Scientist: The target is a DUF4440 domain-containing protein from Actinomycetes. The site spans several strands, their adjoining loops and a stretch of helix, and the design is a helical minibinder of 72 residues.

Target sequence: MTDRDAVVAAQQRFDDAELRDDRAALDDLIDADFLSIGPKGFVLDKAQWIARHDHFRYHELDVDEMDVRLYPSAAIVRCVQRNHADSSGHDVRIATRVSQTWVQRDGAWRIAGIQFSPLADA

Starting binder: SRREAMAAAARRIYERLRANGDTRNAETILRGLRESLEDDEGQRIFESQLHGIEKKPDPADLYALEQALAAK

A model of the two together, with the target as the first chain:
């Protein structure tokens, strides 16, 4: 398995775990130094990111335009996400351009950062 | 006014986040909410989630608010 194949597989496992609220998988896939930056600039660390599923649940997470850039122990994965979710009882649909930072530690790929930039719906 | 009530609520959330050590989000929330509260839709979204967030401004509620504001 190439490094590219491994990063893509880890990213797909991450999205699936997000859709299913699989917190054990998220704990395995998320680096201890992880920070997220949301579309309004809100910042969550690993524990906060996982805990957000208490009041946020995806109905759909559509990923398109995936681009993977490899570096010696890191990867930048960019894509477009269109999601449909329940957010504290509020029905939300949002489109974002996403950048993810993946790092390789001890032979395993883990996500260390994710940042969302909102896209205008057309 | 509703705008003034929402601004006061945002400041109380800010103070609770600072008290809990979440200084990154406290600063961001105060700035972002102030802008979002300039229009009626932003005020309505914040008001709809305010009771839960004000009681316990935890990460799930903050992320949910961010998603709703970004979707408007």
């Amino acid at each position: 398995m190439t490094d590219r194949d491994a990063v893509v597989a880890a990213q797909q496992r991450f999205d699936d775990a997000e859709l299913r609220d699989d917190r054990a998988a998220l704990d395995d896939l998320i680096d201890a130094d992880f920070l997220s930056i949301g579309p309004k600039g809100f910042v969550l660390d690993k524990a906060q990111w996982i805990a957000r599923h208490d009041h946020f649940r995806y109905h759909e997470l559509d990923v398109d335009e995936m681009d993977v850039r490899l570096y010696p122990s890191a990867a930048i994965v960019r894509c477009v996400q269109r999601n449909h979710a329940d957010s504290s009882g509020h029905d939300v649909r949002i489109a974002t351009r996403v950048s993810q930072t993946w790092v390789q530690r001890d032979g395993a790929w883990r996500i260390a950062g994710i940042q969302f930039s909102p896209l205008a719906d057309a | 006014s509703r705008r003034e009530a929402m601004a006061a609520a945002a400041r109380r959330i800010y103070e609770r986040l600072r008290a809990n050590g979440d200084t990154r989000n406290a600063e961001t929330i105060l700035r972002g909410l102030r802008e979002s509260l300039e229009d009626d839709e932003g005020q309505r979204i914040f008001e709809s989630q305010l009771h839960g967030i004000e009681k316990k401004p935890d990460p799930a509620d903050l992320y949910a608010l961010e998603q709703a504001l970004a979707a408007k």

How do they meet?

Colleague: Every structure and effect described here is computed, not measured. The binder's second helix lies along target residues Gly41 to Val43. Its fourth helix reaches the target's Pro39 and Lys40 loop and the surface around Arg52 and Phe56. This design is the current lead, and mutations carry forward only when a variant beats the lead.

Scientist: What happens with threonine in place of Ile29, histidine in place of Leu65 and valine in place of Ala70?

Colleague: That variant is predicted to impair binding. Ile29 originally touches target Phe42, Ala70 meets the target's Pro39 loop, and Leu65 has no steady partner. The variant cannot be placed reliably, so its contacts are unknown.

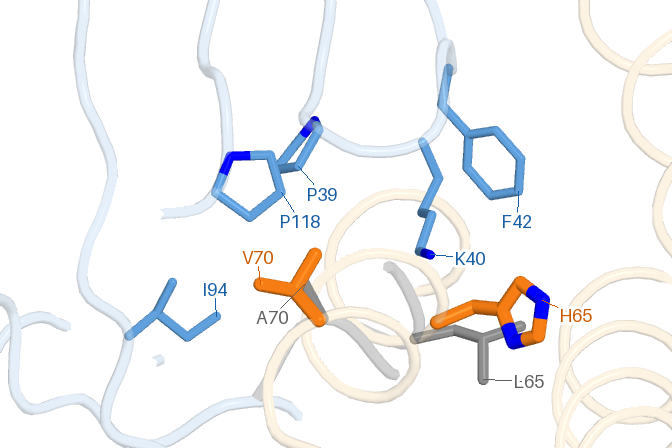
Valine in place of Ala70 and histidine in place of Leu65 near target Pro39, Lys40 and Phe42, with old side chains gray, new ones orange and target residues blue. Throughout, dashed lines are the polar contacts of just the one model drawn; some don't hold up in repeat predictions, and the text doesn't count them.

Scientist: And serine in place of Asn25, isoleucine in place of Ala60 and glycine in place of Ala71?

Colleague: These are predicted to impair binding, and the pose is uncertain. Serine may be too short for Asn25's hydrogen bond to the target's Val43 backbone, while isoleucine may crowd target Arg52 and His55.

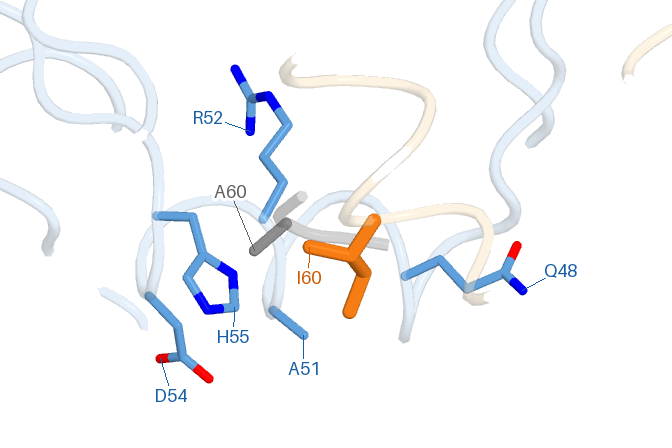
Isoleucine in place of Ala60, beside target Arg52 and His55.

Scientist: Serine in place of Thr28, isoleucine in place of Tyr63 and glutamate in place of Leu69?

Colleague: Impaired binding is predicted, with no dependable arrangement. Tyr63 rests against target Leu44, Arg52 and Phe56, a surface that isoleucine may cover less well than a ring.

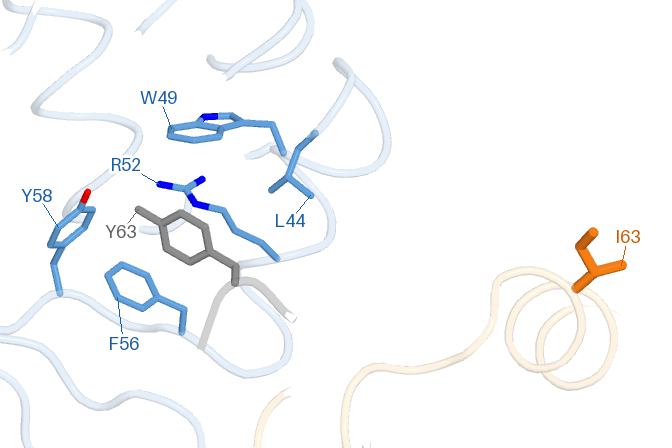
Isoleucine in place of Tyr63, overlaid on the earlier pose near target Leu44, Arg52 and Phe56.

Scientist: What about isoleucine in place of Asn25, threonine in place of Pro59 and tryptophan in place of Glu66?

Colleague: The set is predicted to impair binding. Glu66 hydrogen-bonds to the target backbone at Lys40, Gly41 and Phe42. The new contacts are unresolved, but tryptophan cannot mimic a carboxylate, and isoleucine lacks Asn25's bonding amide.

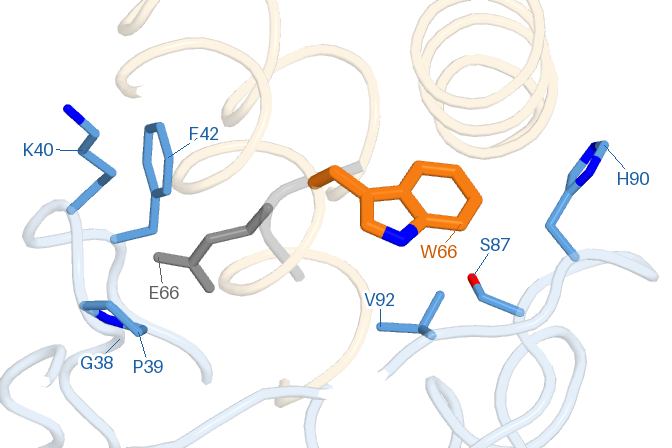
Tryptophan in place of Glu66, with target Pro39, Lys40 and Phe42.

Scientist: Asparagine in place of Thr28, leucine in place of Pro59 and glutamate in place of Ala60?

Colleague: Together they are predicted to impair binding. The compact originals touch target residues including Phe42, Gln48 and Arg52, respectively. Without a trustworthy pose, the cause stays open.

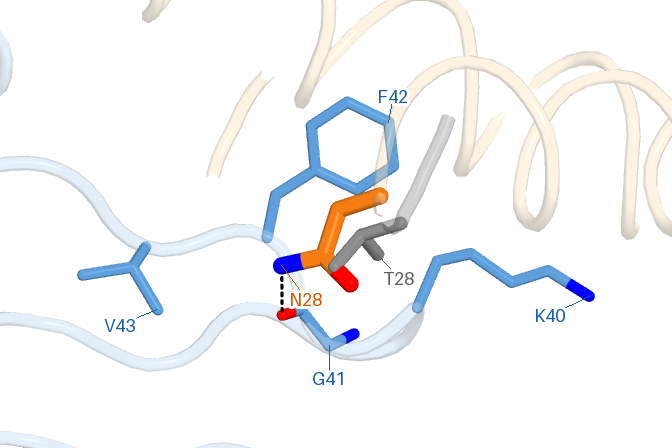
Asparagine in place of Thr28, near target Gly41 and Phe42.

Scientist: How about tyrosine in place of Asp22, methionine in place of Leu62 and glutamine in place of Glu66?

Colleague: The prediction is impaired binding, with the placement unsettled. Asp22's hydrogen bond to target Gln48 is at risk, and neutral glutamine may hold the target backbone less firmly than glutamate.

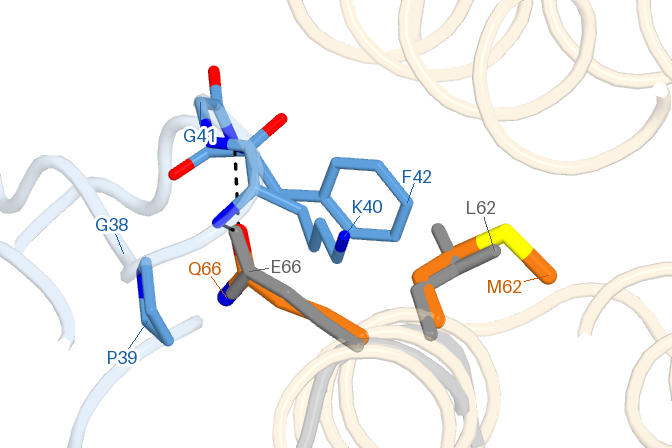
Glutamine in place of Glu66 and methionine in place of Leu62, near target Lys40 and Phe42.

Scientist: Phenylalanine in place of both Tyr63 and Leu69, with alanine in place of Gln67?

Colleague: This combination is predicted to impair binding. Position 63 stays aromatic, but alanine probably gives up Gln67's contact with target Phe56. No reliable complex emerges to confirm that.

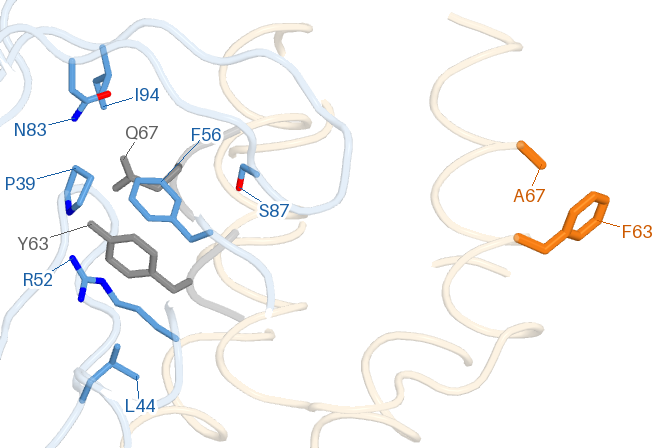
Phenylalanine in place of Tyr63 and alanine in place of Gln67, overlaid on the earlier pose near target Leu44 and Phe56.

Scientist: Serine in place of Asn25, arginine in place of Ile29 and aspartate in place of Glu66?

Colleague: They are predicted to impair binding, and the geometry is unclear. Both backbone-bonding side chains get shorter, and a charge replaces a hydrophobic neighbour of target Phe42. Any of these could matter.

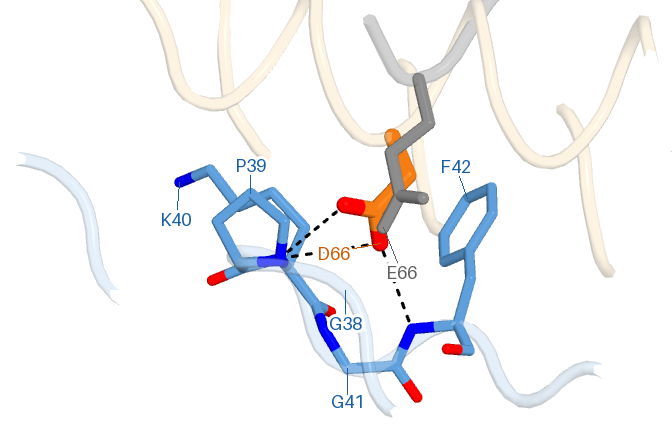
Aspartate in place of Glu66, beside target Lys40, Gly41 and Phe42.

Scientist: What of lysine in place of Asp61, phenylalanine in place of Tyr63 and aspartate in place of Leu69?

Colleague: Binding is predicted to be impaired. Reversing Asp61's charge may break its hydrogen bond to target His55, though the pose is too doubtful to tell.

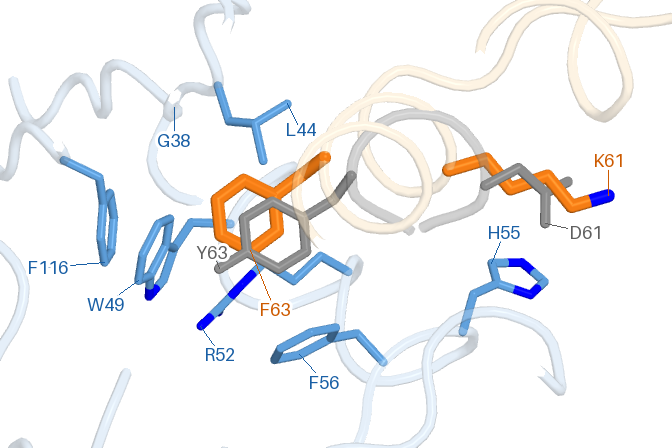
Phenylalanine in place of Tyr63 and lysine in place of Asp61, near target Arg52, His55 and Phe56.

Scientist: Methionine in place of Ile29, with tryptophan in place of both Ala60 and Ala68?

Colleague: That is predicted to impair binding, and no clear docking results. Ala60 sits against the target helix and Ala68 grazes target Val92, so large rings may lack room.

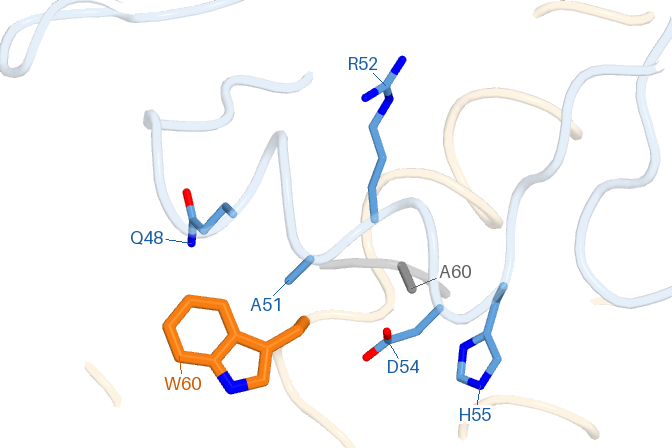
Tryptophan in place of Ala60, overlaid on the earlier pose near target Arg52 and His55.

Scientist: Leucine in place of both Tyr63 and Ala64, with methionine in place of Gln67?

Colleague: These mutations are predicted to impair binding. They remove the ring beside target Leu44 and add bulk beside target Ser87, both plausible costs, but the new contacts cannot be established.

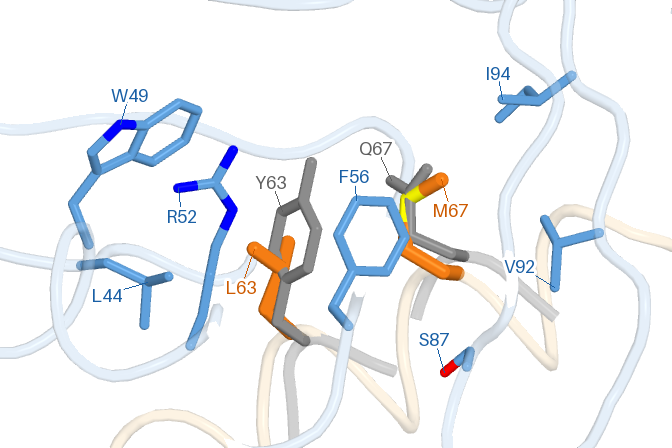
Methionine in place of Gln67 and leucine in place of Tyr63, near target Leu44, Phe56 and Ser87.

Scientist: Phenylalanine in place of Gln49, leucine in place of Gly52 and tryptophan in place of Tyr63?

Colleague: This variant is predicted to improve binding greatly, and becomes the current lead. Trp63 keeps tyrosine's partners and also reaches target Trp49 and Phe116, suggesting that the larger ring fills an aromatic pocket more fully. On the binder's third helix, Phe49 settles against target Ser88 and His90, and Leu52 meets target His55, where the originals made little or no contact. Binder Ile45 also gains target His90. No mutation can take sole credit.

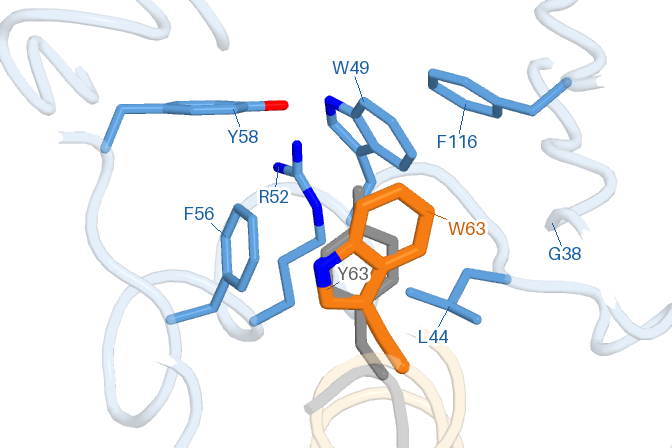
Tryptophan in place of Tyr63, among target Leu44, Trp49, Arg52, Phe56 and Phe116.

Scientist: Valine in place of Arg24, alanine in place of Asp61 and methionine in place of Gln67?

Colleague: The trio is predicted to improve binding, so this is now the current lead. Val24 and Ala61 turn glancing contacts with target Val43 and His55 into close ones, although binder Leu52 loses that histidine. Met67 keeps target Phe56 and adds Pro39. Nonpolar side chains may suit these surfaces better, but the same methionine appeared in an earlier losing variant, so context matters.

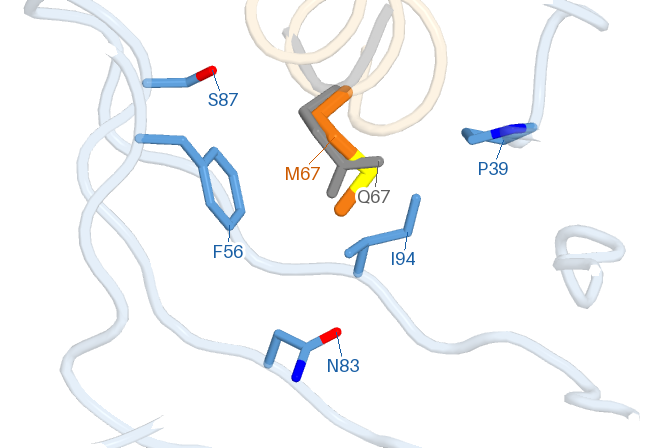
Methionine in place of Gln67, near target Pro39 and Phe56.

Scientist: And tryptophan in place of Gly32, methionine in place of Pro59 and histidine in place of Ala68?

Colleague: They are predicted to impair binding severely. Each gains contacts: Trp32 with target Lys40 and Phe42, Met59 with that same phenylalanine, and His68 with target Val92. However, binder Val24 leaves target Val43, and binder Thr28 loses its hydrogen bond to the target's Gly41 backbone. The added bulk may displace the second helix.

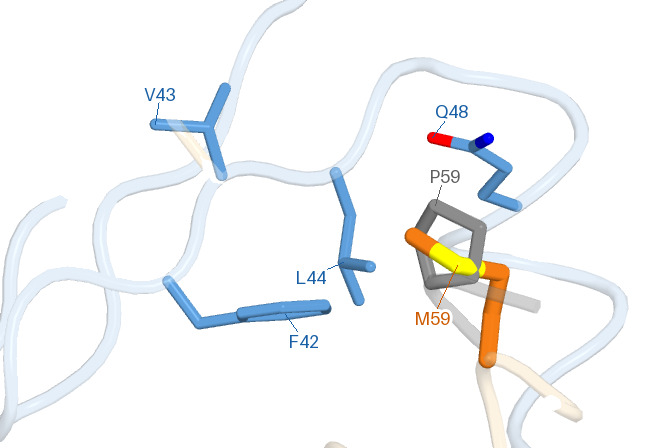
Methionine in place of Pro59, near target Phe42, Leu44 and Gln48.

Scientist: Phenylalanine in place of both Leu33 and Leu62, with aspartate in place of Glu66?

Colleague: Here the prediction is impaired binding. Asp66 retains the backbone hydrogen bonds, and Phe62 still touches target Phe42. The cost may come from Phe33 losing leucine's contacts with target Lys40 and Phe42, or from binder Asp58 approaching the like charge of target Asp54.

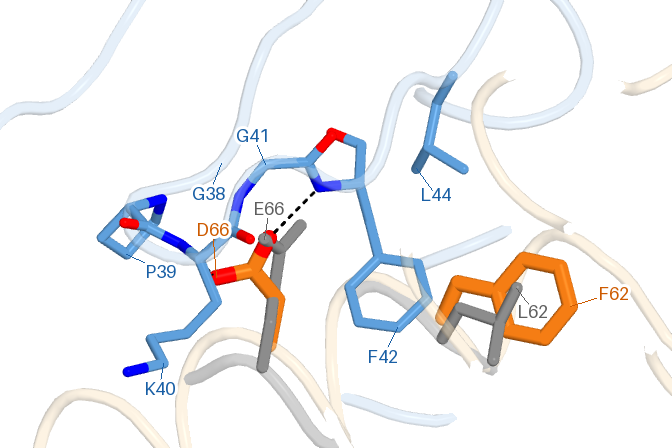
Aspartate in place of Glu66 and phenylalanine in place of Leu62, near target Lys40, Gly41 and Phe42.

Scientist: Tyrosine in place of Thr28, tryptophan in place of Ile29 and proline in place of Leu62?

Colleague: That set is predicted to impair binding sharply. All still touch target Phe42, but Tyr28 lacks threonine's hydrogen bond to target Gly41. Proline may also distort the fourth helix, where neighbouring Ala61 loses target His55.

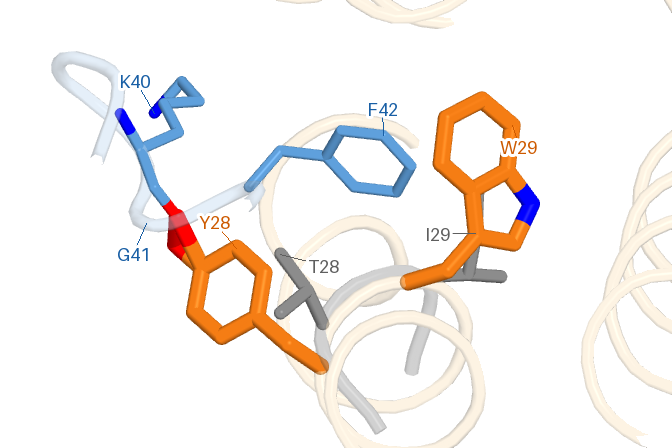
Tyrosine in place of Thr28 and tryptophan in place of Ile29, beside target Gly41 and Phe42.

Scientist: What about histidine in place of Asn25, serine in place of Glu66 and valine in place of Met67?

Colleague: A large impairment of binding is predicted. His25 preserves the bond to target Val43, and Val67 keeps methionine's partners. Ser66, though, loses the hydrogen bonds to the target backbone from Lys40 to Phe42, a likely contributor. Binder Thr28 loses its backbone bond too.

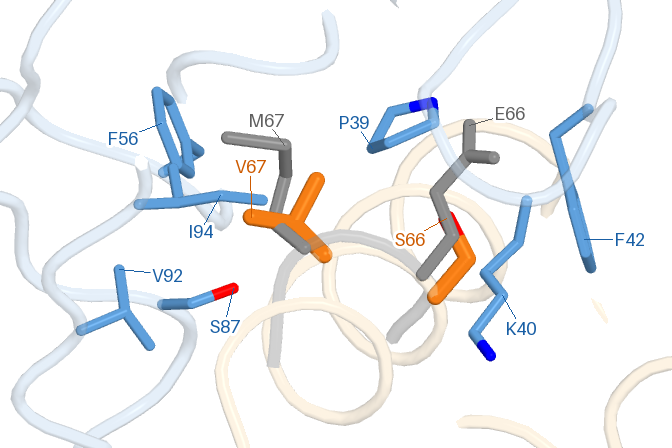
Serine in place of Glu66 and valine in place of Met67, near target Pro39, Lys40, Phe42 and Phe56.

Scientist: Valine in place of both Leu33 and Ala64, with aspartate in place of Leu69?

Colleague: These are predicted to impair binding greatly. Asp69 gains a salt bridge to target Lys40, but Val33 makes no steady contact and Val64 loses the backbone hydrogen bond to target Ser87. Binder Thr28 and Ser48 also lose their bonds to target Gly41 and His90. The new charge pair apparently cannot compensate.

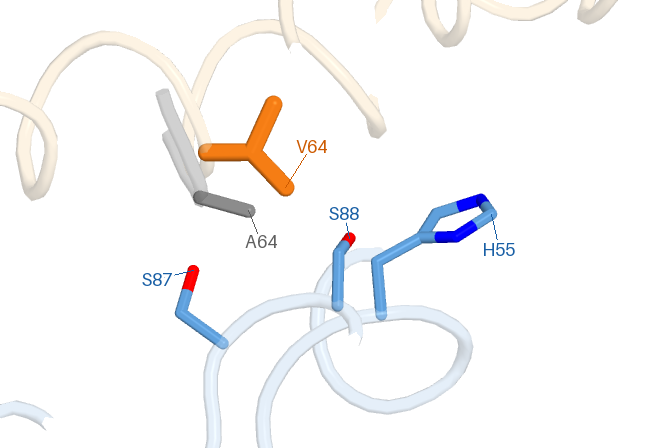
Valine in place of Ala64, near target His55, Ser87 and Ser88.

Scientist: Valine in place of Met67, histidine in place of Ala68 and tyrosine in place of Ala70?

Colleague: The variant is predicted to impair binding heavily. Tyr70 extends beyond target Pro39 to Ile94, Thr96 and Pro118, and bonds to the target's Ala95 backbone. Val67 leaves target Pro39 and, like His68, gains target Val92. Meanwhile binder Ile45 and Ser48 lose target His90, so the added reach may come at the third helix's expense.

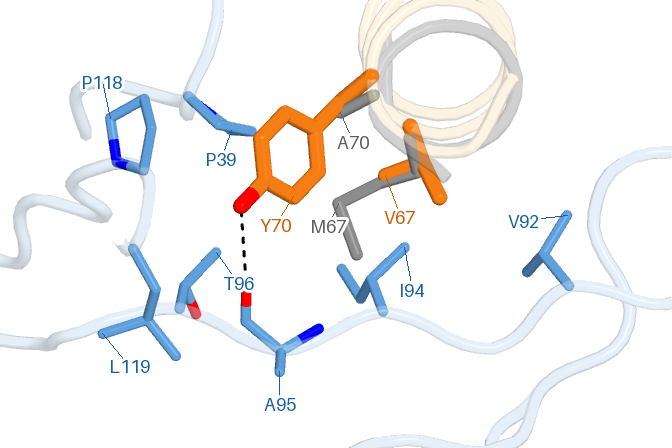
Tyrosine in place of Ala70 and valine in place of Met67, near target Pro39, Ile94, Ala95 and Pro118.

Scientist: Which design comes out best overall?

Colleague: The one carrying Val24, Phe49, Leu52, Ala61, Trp63 and Met67. It is predicted to bind far better than the start, with a confidently modelled interface.

Final binder: SRREAMAAAARRIYERLRANGDTVNAETILRGLRESLEDDEGQRIFESFLHLIEKKPDPAALWALEMALAAK

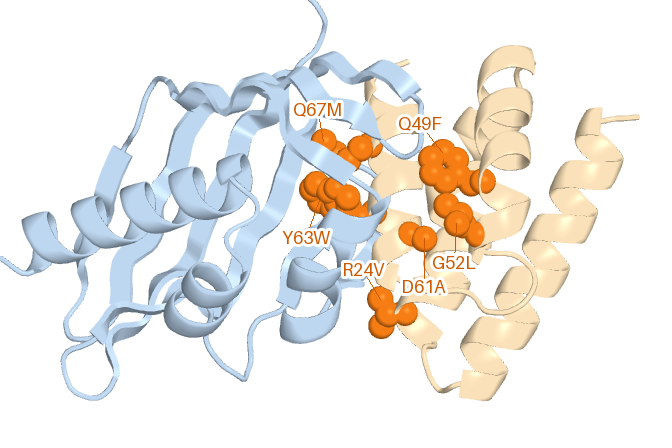
The whole final complex, with the target pale blue, the binder pale orange and side chains that differ from the start as orange spheres.

Scientist: So what does this target want from a binder?

Colleague: The mutations came in groups, so individual preferences are inferences. The predictions favor tryptophan at binder position 63 for the target's aromatic pocket, and a carboxylate at 66, glutamate in the best design, for the target backbone from Lys40 to Phe42. Small polar residues at binder positions 25 and 28 add backbone hydrogen bonds, while aliphatic ones at 29, 33 and 62 surround target Phe42.

Around that core, they favor phenylalanine at 49 against target His90, methionine at 67 between target Pro39 and Phe56, and small nonpolar residues at 24 and 61. They disfavor combinations that remove the ring at 63, enlarge the alanines at 60, 64, 68 or 70, or trade backbone hydrogen bonds for extra contacts at the edge.